User: The target is a DUF600 family protein from Massilia.

Target sequence: MMGIVELQKEIALELAYLMTTAWDRIELLYENSIVDGDRRVVYKAFYFETDAKHQFGLSGECHTLLYELSEGQPDNGVEKWTWLKFMMDAGGTYAFEFKYGTPPLLERELELAKKIPPQRLIECKRSIYPTFHC

Starting minibinder sequence: MRRPFRPETLDLRIELPDGTTIDLTVTIMSRDDRTFVEYVAGDLPVARVAENREPDAGEVARVAVATHLSARAR

A model of the two together, with the target as the first chain:
């Protein structure tokens, strides 16, 4: 079982591992809360190169580590965070800033989800091969 | 380290009541103990944890549309 500090380090390492180019800074906004019995995650992840901002998607391993960080919060009367901000520089210094209350991106998504208009699925194509490796 | 996730891609074309057509790409990342379904709408990736099964295509489409409309509303 991985402690919370080690888990944070593993998240930072996984985020750095995802980078395929030079970068100056990585930023992550990660929201994770339970809505109507379902876990909902909304996030934005960016890396910066000479102030150019690039969005990227998390790996399944990174999702797992962040999920474990959320689930590992003590159930001992301490308020549980619902969203976080992460930053890491190229020197490997990183920080997590934990936030509380209603996650703003997720709140907005939930409002729209309850009012989804009727729709028709025209086409669904599925690929079982990875888009980027194998 | 843990076993690699198995990524799968769904490419969806969805028609809304106003005649608008939405093209979305949904990534499903699964491993024996956990499945993540990620929807990308504009600049807002959204993921859900599906711990016991993949959602069906209709459920995925409805969630993907909700995510898309949420991103457009900003």
């Amino acid at each position: 079982m991985m402690g919370i500090v080690e888990l944070q380090k593993e998240i930072a390492l996984e985020l750095a591992y995802l980078m395929t180019t030079a970068w100056d800074r990585i930023e992550l906004l990660y929201e994770n809360s339970i809505v109507d019995g379902d876990r909902r995650v909304v996030y934005k992840a960016f890396y910066f190169e000479t102030d150019a901002k690039h969005q990227f998607g998390l790996s399944g391993e990174c999702h797992t580590l962040l999920y474990e960080l959320s689930e590992g919060q003590p159930d001992n009367g301490v308020e549980k965070w619902t969203w976080l901000k992460f930053m890491m520089d190229a020197g490997g210094t990183y920080a997590f800033e934990f936030k509380y209350g209603t996650p703003p991106l997720l709140e907005r998504e939930l409002e729209l989800a309850k009012k989804i208009p009727p729709q028709r699925l025209i086409e669904c194509k599925r690929s079982i091969y990875p888009t980027f490796h194998c | 380290m843990r076993r690699p996730f198995r990524p799968e891609t769904l490419d969806l074309r969805i028609e809304l009541p106003d005649g608008t057509t939405i093209d979305l790409t949904v990534t499903i990342m699964s491993r024996d103990d956990r499945t993540f379904v990620e929807y990308v709408a504009g600049d807002l990736p959204v993921a859900r944890v599906a711990e016991n099964r993949e959602p069906d295509a209709g459920e995925v489409a409805r969630v993907a549309v909700a995510t898309h409309l949420s991103a457009r509303a900003r």

Model: All structures and binding effects here are model predictions, so experiments might show something different.

User: What would you expect if the binder takes on F5W and L10I?

Model: Expect roughly unchanged binding. The mutations enlarge an aromatic loop residue and shift a side chain's branch point in strand 1. Neither design is placed reliably on the target, so contacts offer no explanation. The starting design remains the parent.

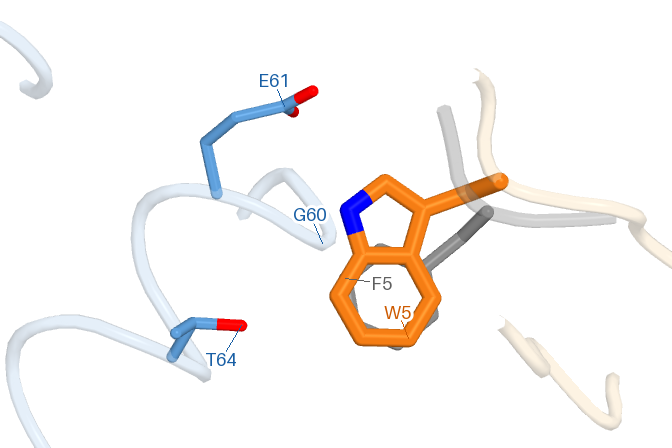
Binder mutation F5W near target G60, E61 and T64, with the old side chain gray, the new one orange and target residues blue. Dashes in these pictures mark polar contacts in a single prediction; the text counts only contacts that most of the models share.

User: I'm worried F5I might wreck binding. Should I be?

Model: Yes, binding is predicted to worsen, so the parent stays. The loop may prefer an aromatic ring to a branched aliphatic group, but the docking is too uncertain to say why.

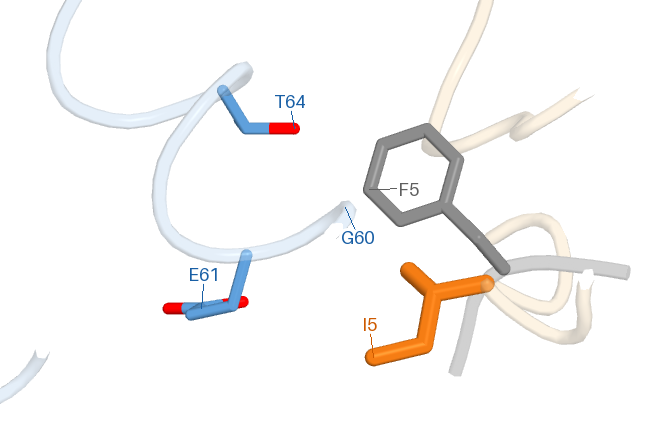
F5I with target G60, E61 and T64.

User: Does the F36H mutant bind less or more avidly than the parent?

Model: Less avidly, by prediction, so F36 is kept. Histidine puts a smaller, more polar ring on strand 3, though there are no dependable contacts to interpret.

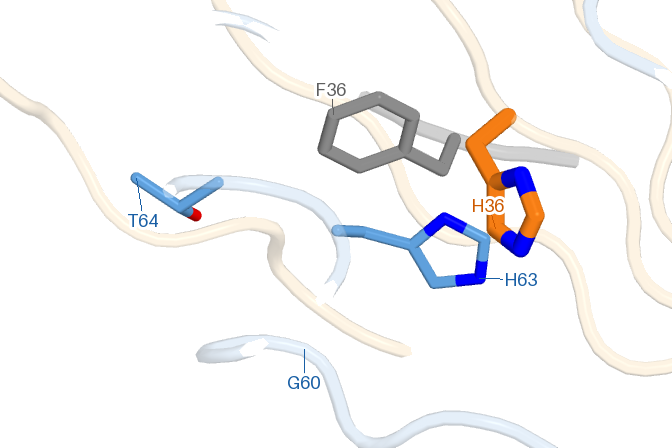
F36H with target G60, H63 and T64.

User: If the parent acquires R31M, which way does binding move?

Model: Downward, the model suggests, and the mutation is dropped. Methionine removes a positive charge from strand 2, but neither design docks clearly enough to identify a partner for that charge.

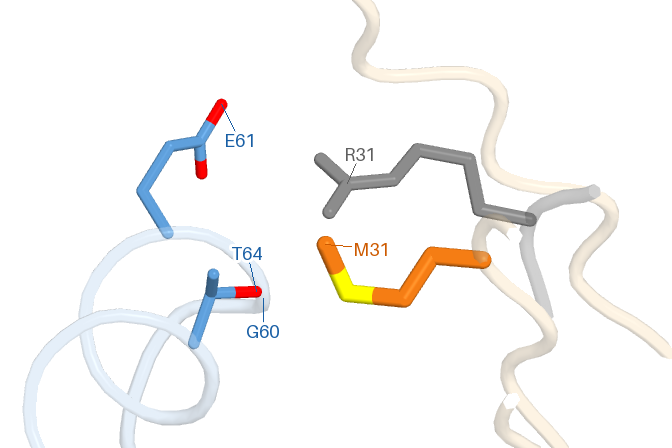
R31M with target G60, E61 and T64.

User: Will F36M with R48E let the binder engage more strongly?

Model: No, less strongly in the prediction, so neither is kept. Strand 3 loses an aromatic ring while a charge on strand 4 reverses. Their effects cannot be separated, and the binding mode is unresolved.

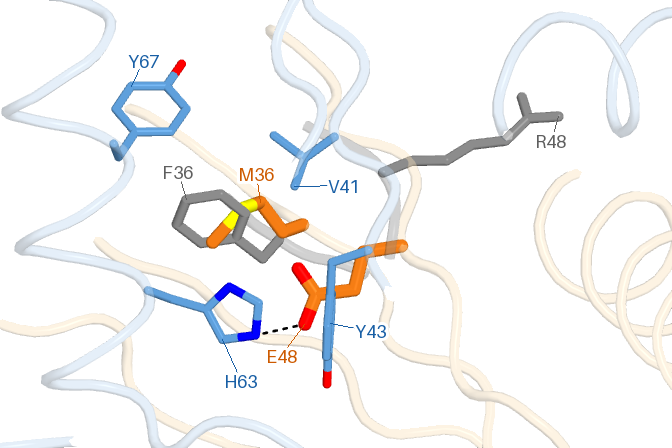
R48E and F36M with target V41, Y43, H63 and Y67, the old binder overlaid on the new pose.

User: Does the I28L mutant still hold on as well as before?

Model: Yes, about as well, as modelled. This conservative swap in strand 2 preserves size and hydrophobicity, and the placement stays uncertain. The parent is unchanged.

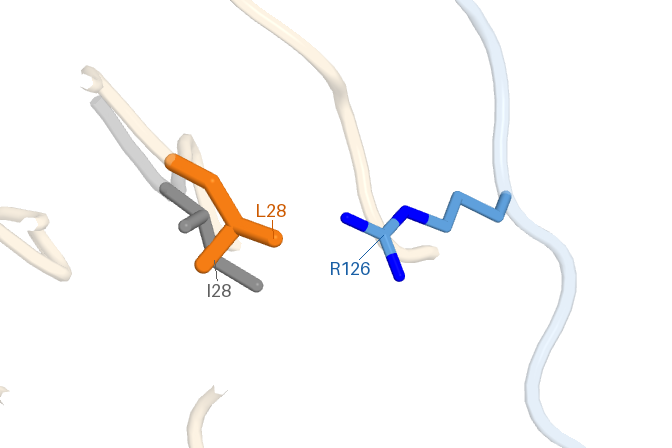
I28L with target R126.

User: What would you expect from E51D?

Model: Expect much the same binding. The acidic side chain on strand 4 becomes one carbon shorter, with no trustworthy contacts before or after. E51 stays.

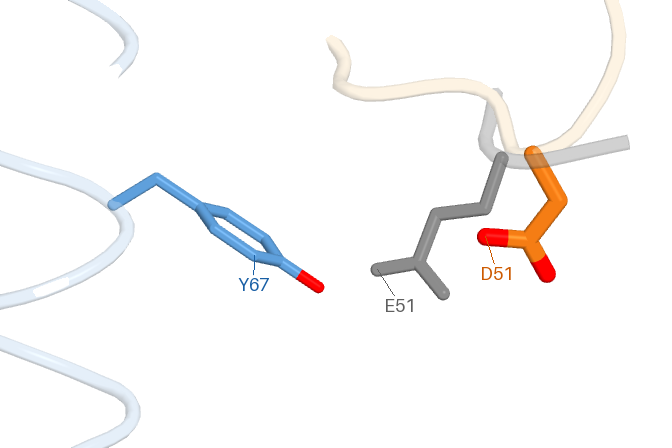
E51D with target Y67.

User: Should I worry about D43G?

Model: No, it seems to leave predicted binding alone. Glycine removes a charge and allows a more flexible loop, but the binder still lacks a settled position. The parent keeps D43.

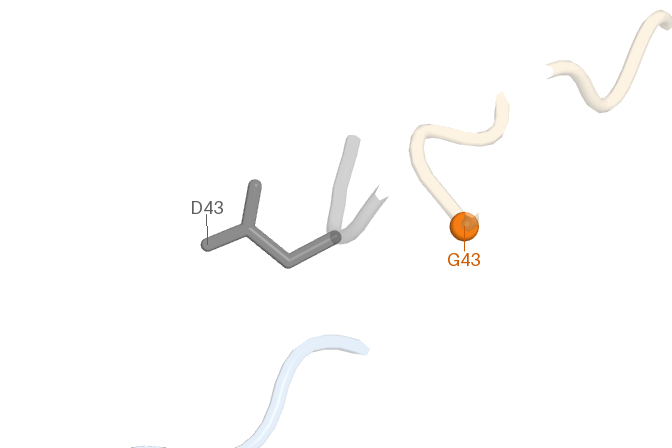
D43G, the old binder overlaid on the new pose, with no target residue near enough to draw.

User: Does a mutant with P7T and P17D bind less or more avidly?

Model: More avidly, by prediction, and it becomes the parent. The binder now has a credible placement. T7 on strand 1 only grazes target S127 through P130, while D17, in a loop, rests against target P118 and forms a backbone hydrogen bond with it.

Replacing proline restores a backbone NH and loosens the chain's geometry, which may help it fit along the target. Neither mutation can take the credit alone.

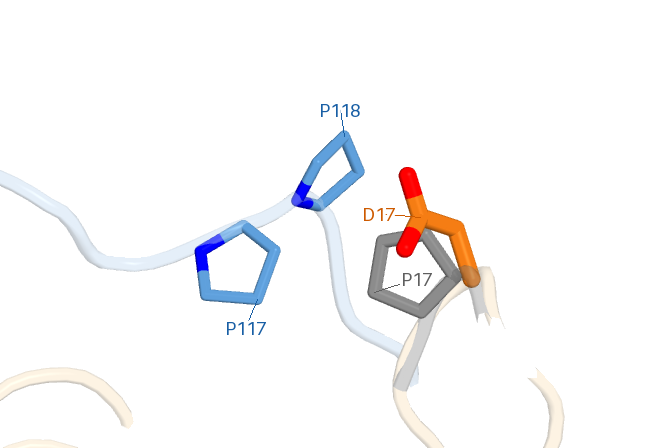
P17D with target P117 and P118.

User: If this parent acquires P45I, which way does binding move?

Model: Sharply upward in the model, making this the new parent. P45 on strand 4 already lies against target Y43. I45 keeps that contact and adds a hydrogen bond between their backbones. Proline cannot donate such a bond and isoleucine suits strands, so better strand pairing is the likely reason.

Nearby, binder G42 gains a hydrogen bond to target Q55 and binder D43 meets target K44, although contacts with target I116 and P117 are lost.

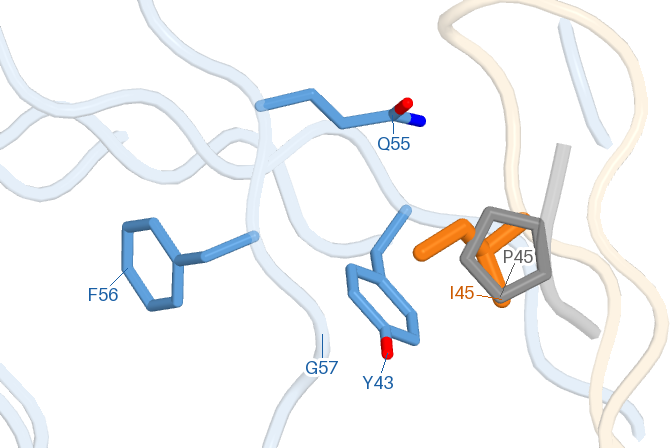
P45I with target Y43, Q55, F56 and G57.

User: Will L44S let the binder engage more strongly?

Model: No, it is predicted to engage less strongly, so L44 stays. This strand 4 leucine nestles against target V42, K44 and E109, whereas serine only brushes the area, probably because it is too short. Binder V49 also loses its backbone hydrogen bond with target R39.

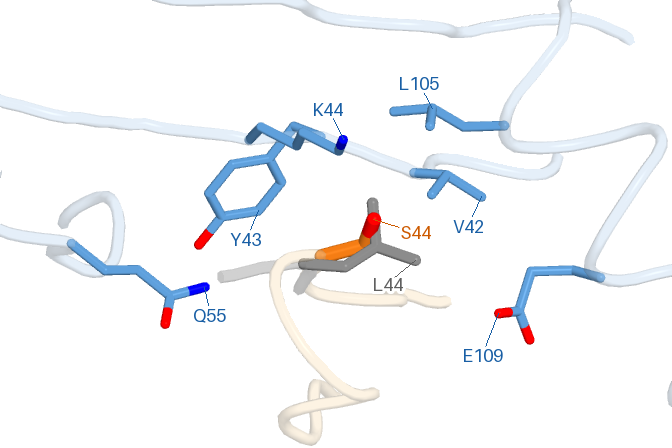
L44S with target V42, K44, L105 and E109.

User: Does the R31I mutant hold on as well as the parent?

Model: No, it holds on less well in the model and is set aside. R31 forms a salt bridge with target E61, while isoleucine scarcely reaches G60, E61 and T64. Binder R3 picks up a bridge to E61, but binder R34 loses one to target E68. Since methionine also fares worse at position 31, the positive charge probably matters.

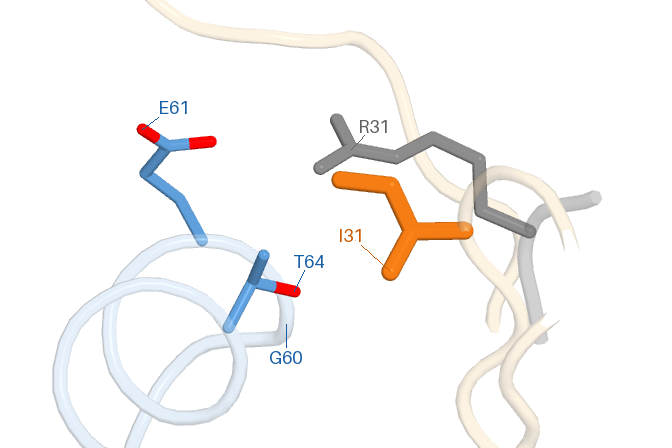
R31I with target G60, E61 and T64.

User: What would you expect from E38M together with V46D?

Model: Expect far weaker binding, so the parent stays. On strand 3, E38 hydrogen-bonds to target Y43 and H63, whereas methionine merely touches H63. On strand 4, V46 sits against target V42 and E109. Aspartate there gains a salt bridge with target R40 but brings negative charge close to E109. Lost hydrogen bonds and repulsion could both contribute, and no mutant separates them.

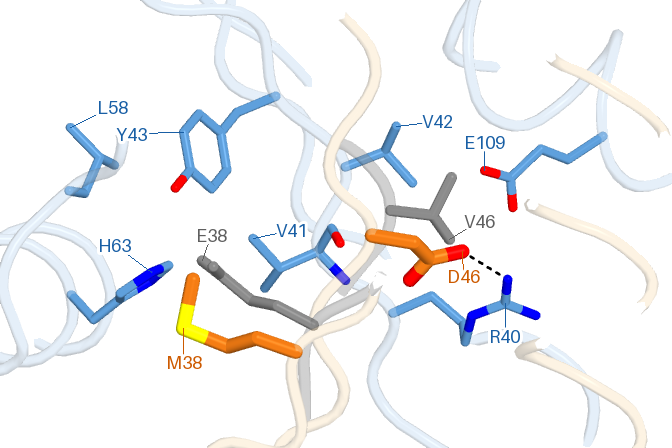
V46D and E38M with target R40, V42, Y43, H63 and E109.

User: I'm worried L10G might hurt binding. Should I be?

Model: Yes, predicted binding worsens, so L10 is retained. The strand 1 leucine lies against target C124 and R126, while glycine only skims S127 and I128. The binder shifts, gaining backbone hydrogen bonds through T9, D11 and R13 but losing one from T7, along with the salt bridge from its E8 to target R126. The new bonds apparently do not make up for these losses and glycine's flexibility.

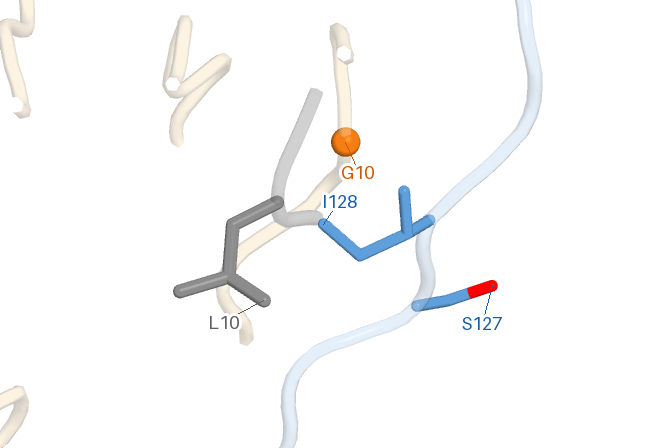
L10G with target S127 and I128, the old binder overlaid on the new pose.

User: Does the A66E mutant bind less or more avidly than the parent?

Model: Far more avidly, by prediction, and it becomes the parent. In the binder's helix, A66 touches target A113 and I116. Glutamate touches only I116 and forms no salt bridge, so its own contacts don't explain the gain.

Elsewhere, binder I14, L16 and L44 gain contacts with target L121, Q119 and L105, respectively, while losses include the backbone bond from binder D17 to target P118. A broader settling of the interface may be responsible.

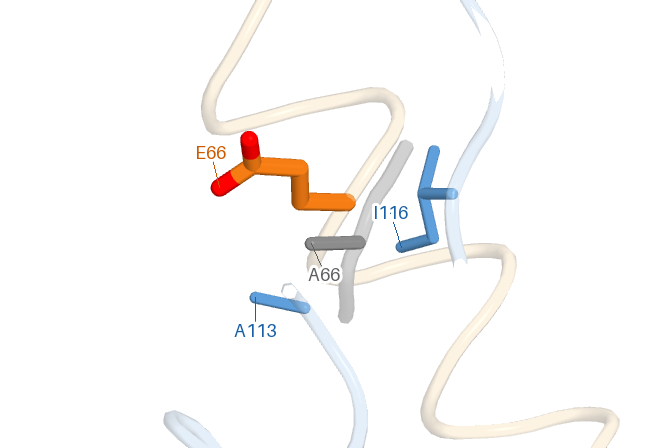
A66E with target A113 and I116.

User: Does the L44Q mutant still hold on as well as before?

Model: Yes, about as well in the model, and the parent keeps L44. Glutamine preserves the contacts with target V42 and K44, loses L105 and hydrogen-bonds to E109. Taken with serine, this suggests that reach matters more here than strict hydrophobicity.

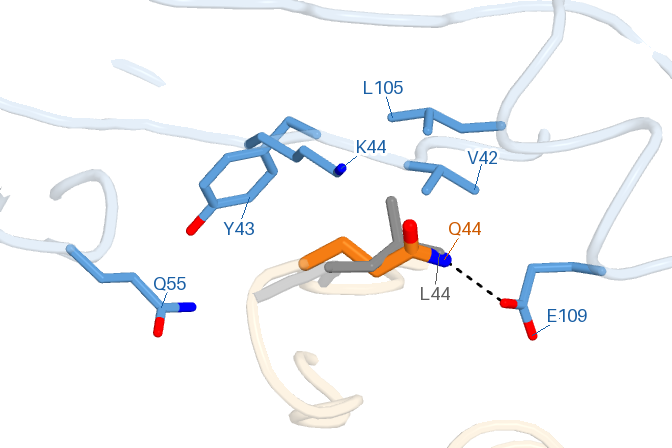
L44Q with target V42, K44, L105 and E109.

User: Which design comes out best overall?

Model: The one carrying P7T, P17D, P45I and A66E. It is predicted to bind far better than the start, with a confidently modelled interface.

Final sequence: MRRPFRTETLDLRIELDDGTTIDLTVTIMSRDDRTFVEYVAGDLIVARVAENREPDAGEVARVAVETHLSARAR

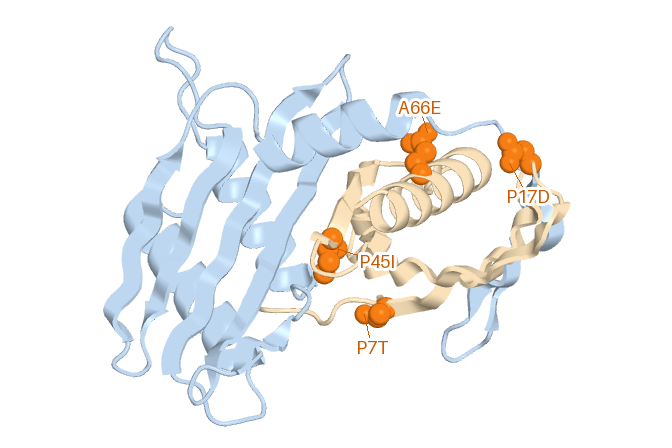
The final complex, with the target pale blue, the binder pale orange and side chains that differ from the start as orange spheres.

User: What does this target want from a binder?

Model: The predictions favor backbone pairing along two stretches of the target. Binder T9, D11, R13 and E15 pair along target R120 to S127, while binder I45 and A47 pair with target Y43 and V41. Position 45 benefits from a strand-friendly residue with a free NH, and replacing the prolines at 7 and 17 helps as a pair.

Among binder side chains, the models favor a hydrophobic residue at 10 against target C124 and R126, arginine at 31 for target E61, and leucine or glutamine at 44 to reach target V42 and K44. Phenylalanine at 36, against target H63 and T64, is preferred to histidine. Glutamate at 66, beside target I116, is strongly favored over alanine, though the reason is unclear.

The predictions argue against proline at 45, glycine at 10, serine at 44, isoleucine in place of the ring at 5, and uncharged hydrophobic residues at 31. They also strongly disfavor giving up binder E38's hydrogen bonds to target Y43 and H63 while placing an acid at 46 beside target E109.